How does a small protein grip a surface that mixes aromatic rings and bare stretches of helix with long, charged side chains? Greasy patches need covering, while any charge buried along the way needs a partner. That is the problem facing a 90-residue helical minibinder aimed at a bacterial nuclear transport factor 2 family protein. Nothing here has been measured: every structure and every effect on binding is a model's prediction.

The target: MKVRIAVLVLALAWPAGLNAQEAADSAGITQAALDYIEGWYEGNADRMTRALHPDLVKRIVADRDGSSRIQGMTAEQLIAYTAGGGGSRTPAEKRRAEVKILDVFGNAASVRVDAAEWIDYLQIGKVDGEWKILNVLWEFRPEVKAKMMERQKQAED

The starting binder: MKKLKKIAEILIEELREQAKKRGLEEIIEKIEEQIREALDEGDPTPLMIVLKFILSDEEIDEILENADDDEELKKLIKKAAKKFVSKMNK

Predicted complex (target, then binder):
Amino acid sequence: MKVRIAVLVLALAWPAGLNAQEAADSAGITQAALDYIEGWYEGNADRMTRALHPDLVKRIVADRDGSSRIQGMTAEQLIAYTAGGGGSRTPAEKRRAEVKILDVFGNAASVRVDAAEWIDYLQIGKVDGEWKILNVLWEFRPEVKAKMMERQKQAED
Amino acid sequence: MKKLKKIAEILIEELREQAKKRGLEEIIEKIEEQIREALDEGDPTPLMIVLKFILSDEEIDEILENADDDEELKKLIKKAAKKFVSKMNK
Repeated sequence: MKVRIAVLVLALAWPAGLNAQEAADSAGITQAALDYIEGWYEGNADRMTRALHPDLVKRIVADRDGSSRIQGMTAEQLIAYTAGGGGSRTPAEKRRAEVKILDVFGNAASVRVDAAEWIDYLQIGKVDGEWKILNVLWEFRPEVKAKMMERQKQAED
Repeated sequence: MKKLKKIAEILIEELREQAKKRGLEEIIEKIEEQIREALDEGDPTPLMIVLKFILSDEEIDEILENADDDEELKKLIKKAAKKFVSKMNK
């Protein structure tokens, strides 16, 4: 934590000695997650690029008749979808961007992001002094998944 | 699966055409590969996710409603593909 941070941080039960490094890491992890989800809604390719490690893999498990398929997405694809307005179609009043750090251990962090239509589980790493998202595992919210299945059935005859 | 394969091929063709105009073919090729490989295995999930990320809910519904009208379907998909790819360079 640099010199003068918000009073809210000081109001927490703050252990002496560890707080500055933990606060700095927490801020960097949160910033990466916010650049990711807010960049998505804004269609801001530069914010998304800052959030992601170039080697990022984003994966979802899709179930199909007794088997599963893993669909992957690279950093470059995610940046392209962002620039193309994939998240900007979400109406402003529905945009969720709730970030919760689940755990931090050394250069590794586990983070949950509650988005409008899905949940993201991020693994964020400190790479060359900067926190970058290395992996995403995500899942559609049940109501969105149900609507996608209805559309799929409609189109499958 | 016949309607989904038709939608996928039209979408892929229109995305490639727009991307070629802007030098973005490599990204579109990756999307194409993912859709086709899964559809060949009977899994439309990659196509459905791509539609979700490229189109509004209303545009998806309109495309599905017009899946039996090849001329209208191509027109709808071309419009959407052009809009998406034109923004990718921002």

Each round makes substitutions in the reference, the best binder so far. They carry forward only if the variant outranks it.

## Round 1: Ala38 and Leu55

Binder Ala38, in helix 2, grazes target Arg69, and loop residue Leu55 grazes target Arg89. If you tried p.Ala38Pro with p.Leu55Met, what would you anticipate for binding?

A predicted improvement, making this the new reference. Pro38 rests against Arg69, while Met55 still only brushes Arg89. The closer fit may help, though neither substitution is tested alone.

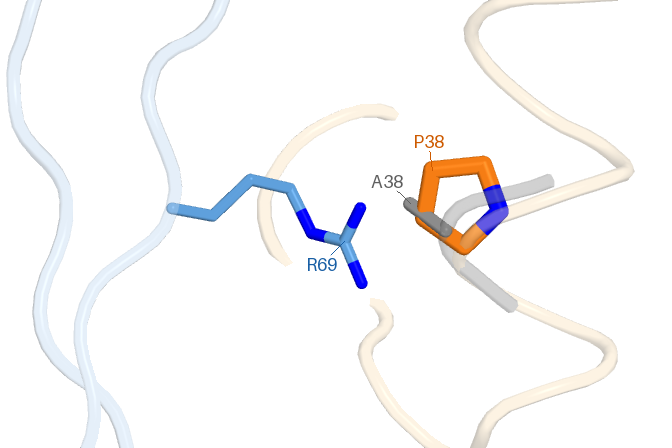
p.Ala38Pro beside target Arg69, with the old side chain gray, the new one orange and target residues blue. Only one of the repeated predictions is pictured each time, with dashes for its possible hydrogen bonds; the text follows the consensus of the predictions, so the two can differ.

## Round 2: Met48 and Lys78

Met48, in the binder's helix 3, lies against target Arg151; Lys78, in helix 5, has no lasting contact. Do p.Met48Leu and p.Lys78Glu leave binding intact?

Yes, essentially untouched in the model. Leu48 leans on target Gln152 instead, and Glu78 stays clear. One hydrophobic side chain seems to stand in for another.

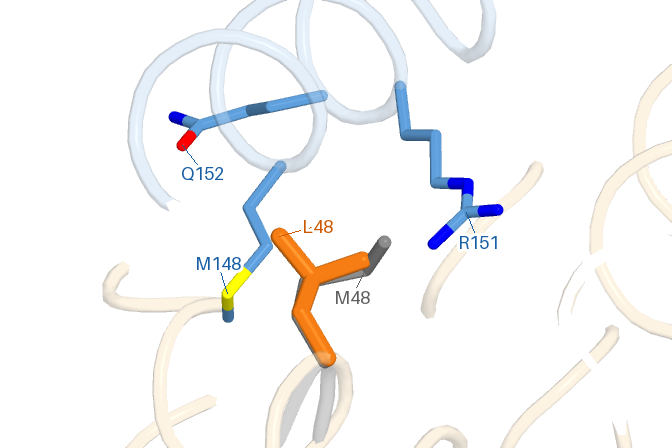
p.Met48Leu with target Met148, Arg151 and Gln152.

## Round 3: Asp43, Asp57 and Met88

Binder loop residue Asp43 forms a salt bridge with target Arg69, and Asp57, in helix 4, forms one with target Arg151. Met88, in helix 5, touches target Ala80. Does binding survive p.Asp43Gly, p.Asp57Ala and p.Met88Asp intact?

No, predicted binding weakens sharply. Gly43 makes a backbone hydrogen bond to target Asp63, Ala57 hardly reaches Arg151, and Asp88 loses contact. Stripping acidic partners from the arginines is a plausible cause.

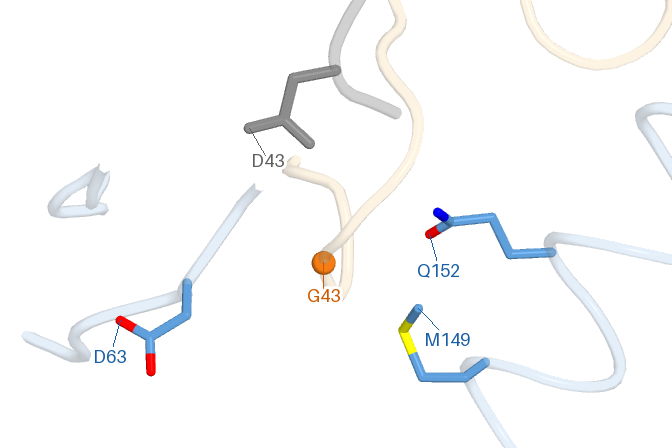
p.Asp43Gly with target Asp63, Met149 and Gln152, the old binder overlaid on the new pose.

## Round 4: Asp57 and Met88

Besides pairing with target Arg151, binder Asp57 sits near the like charge of target Glu117. Met88 covers target Ala80. Does a variant with p.Asp57Asn and p.Met88Arg lose affinity?

Yes, it loses predicted affinity. Asn57 hydrogen-bonds to Glu117 and Arg151 but cannot form a salt bridge, and Arg88 finds no steady partner. Either loss could outweigh the relief from repulsion.

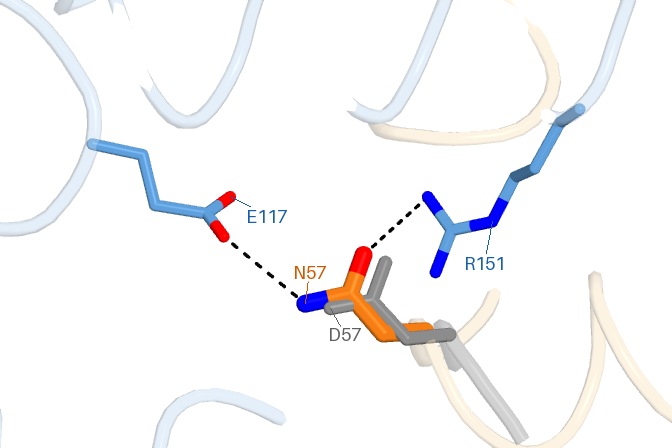
p.Asp57Asn with target Glu117 and Arg151.

## Round 5: Leu64, Phe84 and Met88

In the binder's helices 4 and 5, Leu64 touches target Arg151, Phe84 target Tyr81 and Gly84, and Met88 target Ala80. With p.Leu64Gln, p.Phe84Gln and p.Met88Trp, is the binder stronger than the reference, or weaker?

Neither; computed binding is equivalent. Gln64 and Trp88 hydrogen-bond to the backbones of Arg151 and Ala80 respectively, while Gln84 keeps only the glycine contact. New polar bonds may offset lost packing.

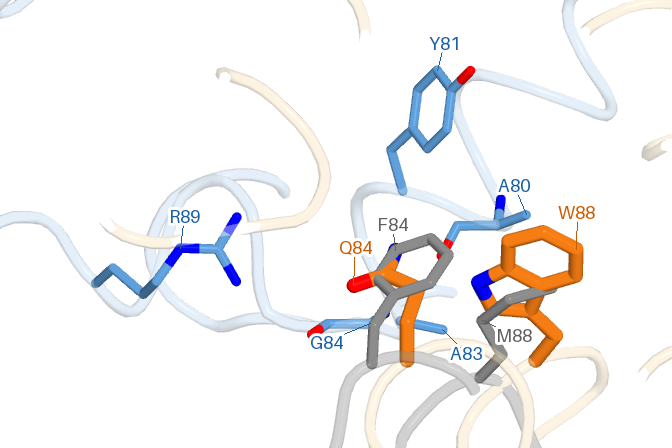
p.Phe84Gln and p.Met88Trp with target Ala80, Tyr81, Ala83, Gly84 and Arg89.

## Round 6: Ile31 and Pro44

Binder Ile31, in helix 2, sits against target Tyr81, and Pro44, opening helix 3, meets target Gln152. What would you expect from p.Ile31Glu with p.Pro44Ile?

Expect weaker binding, says the model. Glu31 hydrogen-bonds to target Gln77 and Tyr81, and Ile44 adds target Arg64. Those gains may not repay burying a charge or giving up proline's rigidity.

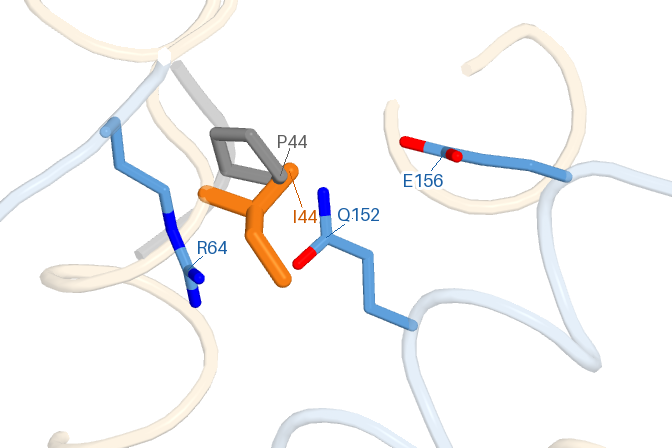
p.Pro44Ile with target Arg64, Gln152 and Glu156.

## Round 7: Lys3 and Asp57

Binder Lys3, in helix 1, touches target Ala155 and pairs with target Asp157; Asp57 pairs with target Arg151. What would you anticipate from p.Lys3Ser and p.Asp57Tyr?

A steep predicted decline. Ser3 scarcely reaches Ala155, and Tyr57 lies against Arg151 without bonding to it. Both salt bridges go, but suspicion falls on position 57, since every replacement there has accompanied a loss.

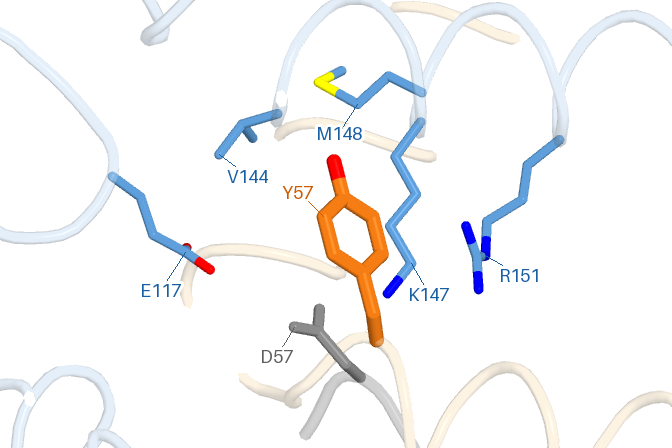
p.Asp57Tyr with target Glu117, Lys147, Met148 and Arg151.

## Round 8: Leu4, Ile31 and Met55

Binder Leu4 rests on target Ala155 and Ile31 on target Tyr81, while Met55 skims target Arg89. Do p.Leu4Tyr, p.Ile31Trp and p.Met55Asp leave binding intact?

No, they impair modelled binding. Yet each adds a hydrogen bond to the target: Tyr4 to Gln152's backbone, Trp31 to Tyr81, and Asp55, through its own backbone, to Arg89. Packing slips elsewhere, at target Ala62 and Met148, so the larger rings may disturb the fit.

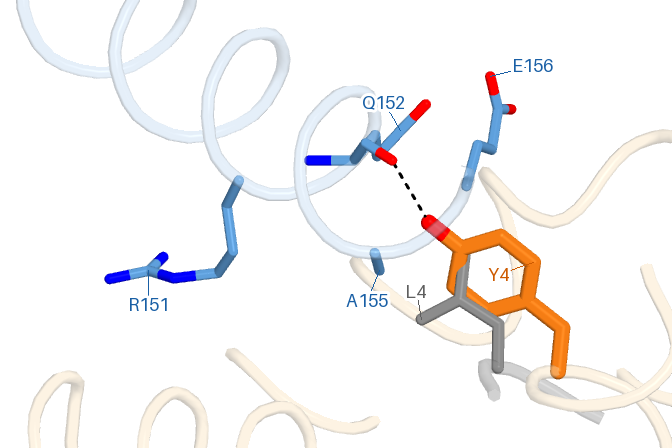
p.Leu4Tyr with target Arg151, Gln152, Ala155 and Glu156.

## Round 9: Leu4, Asp43 and Val50

Binder Leu4 touches target Ala155, Asp43 contacts target Arg64 and Arg69, and Val50, in helix 3, brushes target Gln71 and Tyr81. Does binding survive p.Leu4Met, p.Asp43Asn and p.Val50Ile?

Yes, it is predicted to stay intact. Met4 also reaches target Gln152, and Ile50 remains peripheral. Asn43 stays against both arginines and hydrogen-bonds to the backbone of target Ala62, suggesting that the charge at 43 is replaceable.

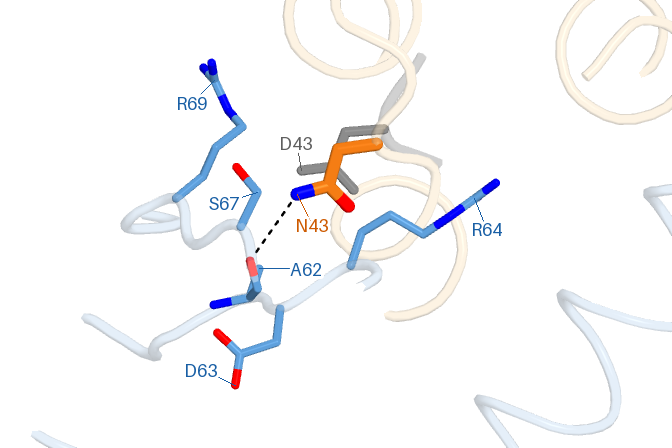
p.Asp43Asn with target Ala62, Asp63, Arg64 and Arg69.

## Round 10: Glu29 and Lys87

Binder Glu29, in helix 2, makes no steady contact; Lys87, in helix 5, lies over target Gly84. Does a variant with p.Glu29Lys and p.Lys87Asn lose affinity?

No, predicted affinity is preserved. Lys29 stays out of the interface, and Asn87 adds a hydrogen bond to Gly84's backbone. Such a bond at the rim probably gains little over one to water.

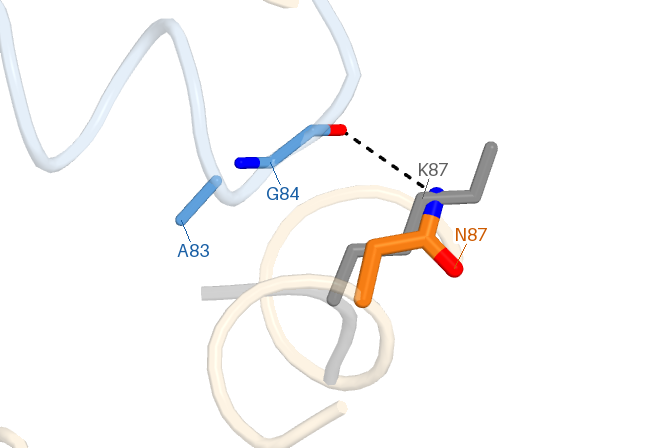
p.Lys87Asn with target Ala83 and Gly84.

## Round 11: Lys3, Gln34 and Pro46

Binder Lys3 pairs with target Asp157. Gln34, in helix 2, hydrogen-bonds to target Gln77 and the Gly72 backbone; Pro46, in helix 3, touches target Arg69 and Gln71. Do p.Lys3Ile, p.Gln34Ile and p.Pro46Ile make a stronger binder or a weaker one?

Neither, by prediction. Ile3 keeps target Ala155, Ile34 nestles against target Met73, Gln77 and Tyr81, and Ile46 adds target Ala62. Packing apparently compensates for the lost polar contacts.

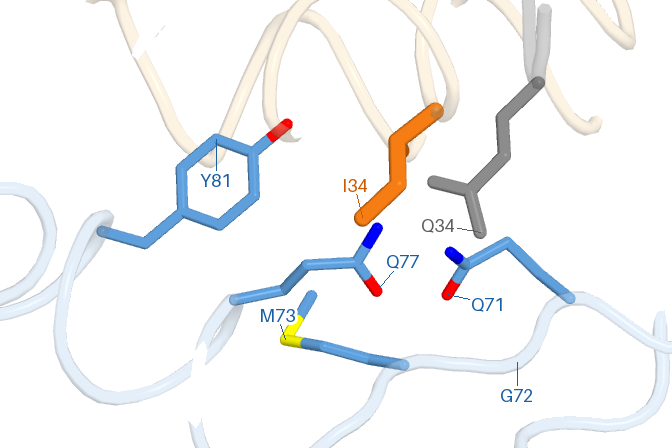
p.Gln34Ile with target Gln71, Gly72, Met73, Gln77 and Tyr81.

## Round 12: Ile54 and Lys87

Binder Ile54, ending helix 3, hydrogen-bonds through its backbone to target Arg89, and Lys87 touches target Gly84. What would you expect from p.Ile54Phe with p.Lys87Phe?

Expect weaker binding in the model. Phe54 keeps the bond and meets target Tyr81, while Phe87 spreads over target Gly43, Gly84, Gly85 and Ser88. Binder Phe53 loses touch with target Trp118, but the contacts offer no clear explanation.

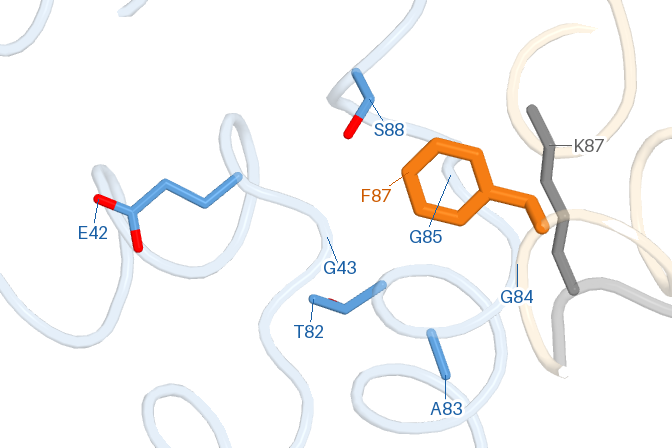
p.Lys87Phe with target Gly43, Ala83, Gly84, Gly85 and Ser88.

## Round 13: Phe53 and Ile54

Binder Phe53, in helix 3, sits among target Trp40, Met73, Tyr81, Trp118 and Trp138. Like Ile54, it hydrogen-bonds through its backbone to target Arg89. What would you anticipate from p.Phe53Ser with p.Ile54Leu?

A large predicted decline. Ser53 retains only Tyr81; Leu54 also touches Tyr81 and keeps its own bond. Losing both the aromatic packing and position 53's hold on Arg89, with little in return, may be responsible.

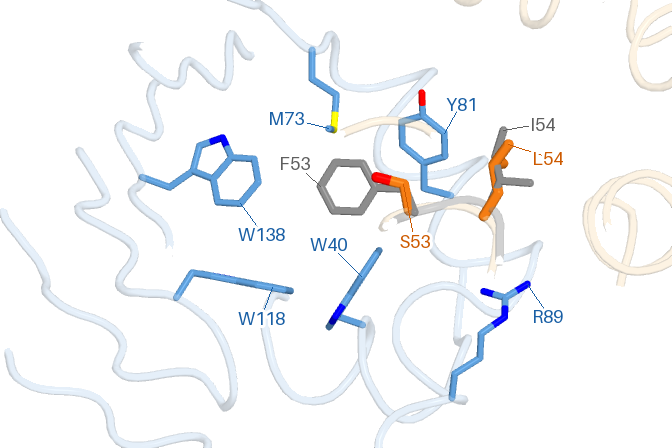
p.Phe53Ser and p.Ile54Leu with target Trp40, Met73, Tyr81, Arg89, Trp118 and Trp138.

## Round 14: Ile49, Lys52 and Met88

In the binder's helix 3, Ile49 touches target Gln71, Trp138 and Phe140, and Lys52 pairs with target Glu117 near Arg151. Met88 covers target Ala80. Do p.Ile49Thr, p.Lys52Glu and p.Met88Leu leave binding intact?

Yes, computed binding hardly moves. Thr49 keeps only Trp138, and Leu88 adds target Ala83. Glu52 now pairs with target Lys147 and Arg151 while sitting near Glu117, so this mixed patch seems to accept either charge.

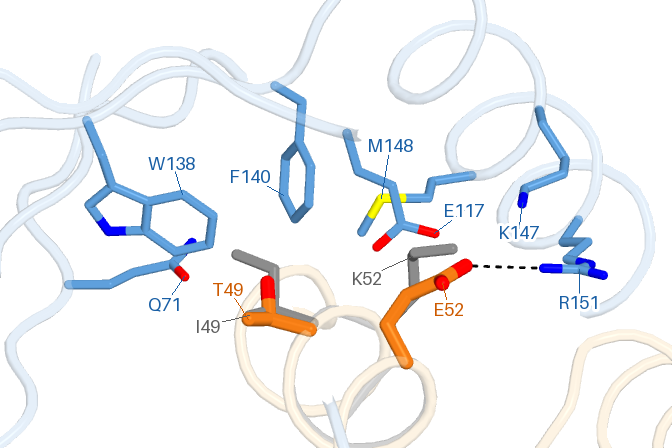
p.Lys52Glu and p.Ile49Thr with target Glu117, Trp138, Phe140, Lys147 and Arg151.

## Round 15: Leu4 and Lys87

Binder Leu4 rests on target Ala155, and Lys87 on target Gly84. Does binding survive p.Leu4Pro and p.Lys87Glu?

Yes, intact in the prediction. Pro4 and Glu87 keep the same partners, which suggests that these edge contacts depend little on the exact side chain.

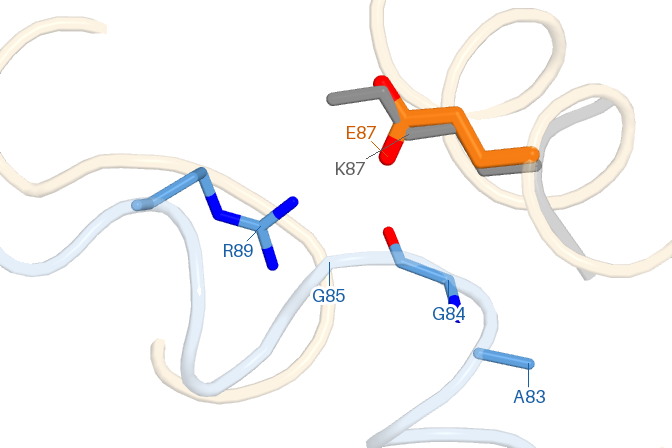
p.Lys87Glu with target Ala83, Gly84, Gly85 and Arg89.

## Round 16: Gln34, Met48 and Phe53

Binder Gln34 bonds to target Gly72 and Gln77, Met48 touches target Arg151, and Phe53 occupies the target's aromatic cluster. Does a variant with p.Gln34His, p.Met48Leu and p.Phe53Asn lose affinity?

No, it gains predicted affinity and becomes the reference. His34 hydrogen-bonds to target Gln71, Tyr81 and the Gly72 backbone, and packs against Met73, Gln77 and Tyr81. Leu48 spans Arg151 and Gln152. Asn53 gives up the tryptophans but, unlike serine, keeps the backbone bond to target Arg89. The ring at 53 is therefore dispensable here, perhaps because His34 compensates, though no substitution can claim the gain alone.

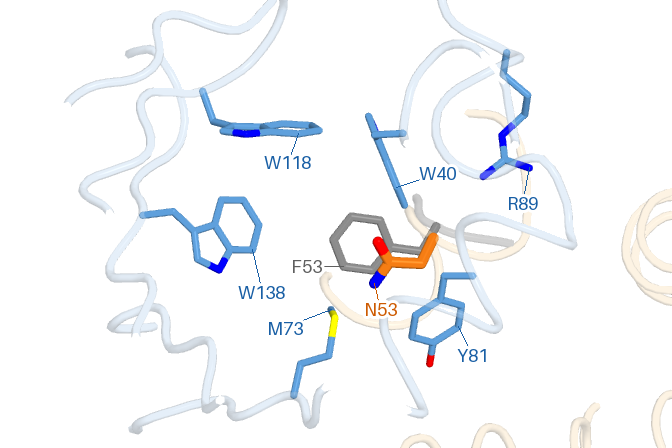
p.Phe53Asn with target Trp40, Met73, Tyr81, Arg89, Trp118 and Trp138.

## Round 17: Leu4, His34 and Met88

Binder Leu4 touches target Ala155, His34 bonds to target Gln71, Gly72 and Tyr81, and Met88 covers target Ala80, Ala83 and Gly84. Do p.Leu4Phe, p.His34Val and p.Met88Tyr make a stronger binder or a weaker one?

A weaker one, the model predicts. Phe4 keeps Ala155 and Tyr88 keeps both its alanines, but Val34 merely touches Gln71. Valine cannot make histidine's hydrogen bonds and seems too short to match isoleucine's packing.

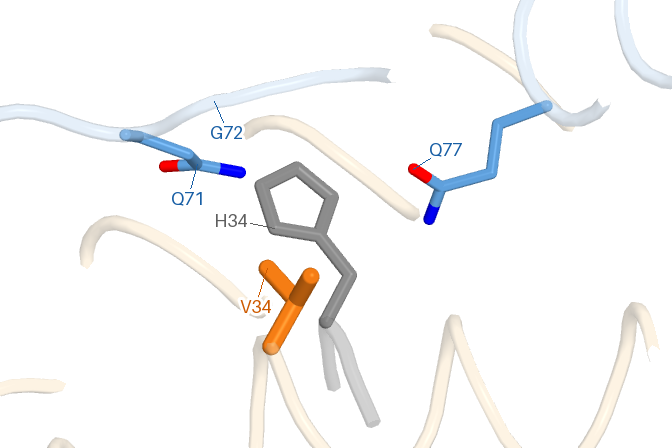
p.His34Val with target Gln71, Gly72 and Gln77, the old binder overlaid on the new pose.

## What the target wants

The best design comes from round 16 and carries p.Gln34His, p.Ala38Pro, p.Met48Leu, p.Phe53Asn and p.Leu55Met. It outranks the start, with a confidently predicted interface.

Its sequence: MKKLKKIAEILIEELREQAKKRGLEEIIEKIEEHIREPLDEGDPTPLLIVLKNIMSDEEIDEILENADDDEELKKLIKKAAKKFVSKMNK

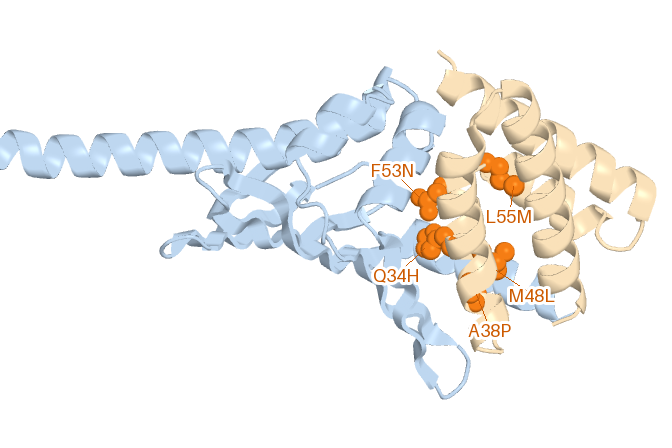
The final complex, target pale blue and binder pale orange, with side chains that differ from the start as orange spheres.

Substitutions always came in groups, so these lessons are inferences. The predictions favor aspartate at binder position 57, paired with target Arg151 and backed by binder Asp61. At 34 they favor a side chain that reaches the target's Gln71 to Tyr81 stretch, with histidine both packing and hydrogen-bonding there. Binder residues 52 to 55 hold target Arg89 through their backbone, and position 53 can be phenylalanine or, alongside His34 and Leu48, asparagine. Isoleucine suits 31 and 54, beside target Tyr81, while medium hydrophobic side chains at 48 and 49 cover target Arg151, Gln152, Trp138 and Phe140.

There is latitude elsewhere in the binder: aspartate or asparagine at 43, either charge at 52, and various polar residues at 87. The predictions argue against removing the charge at 57, placing a charge at 31 or 88, shrinking 34 to valine or 53 to serine, and adding aromatic bulk at 4, 31, 54 or 87, even where it makes more contacts.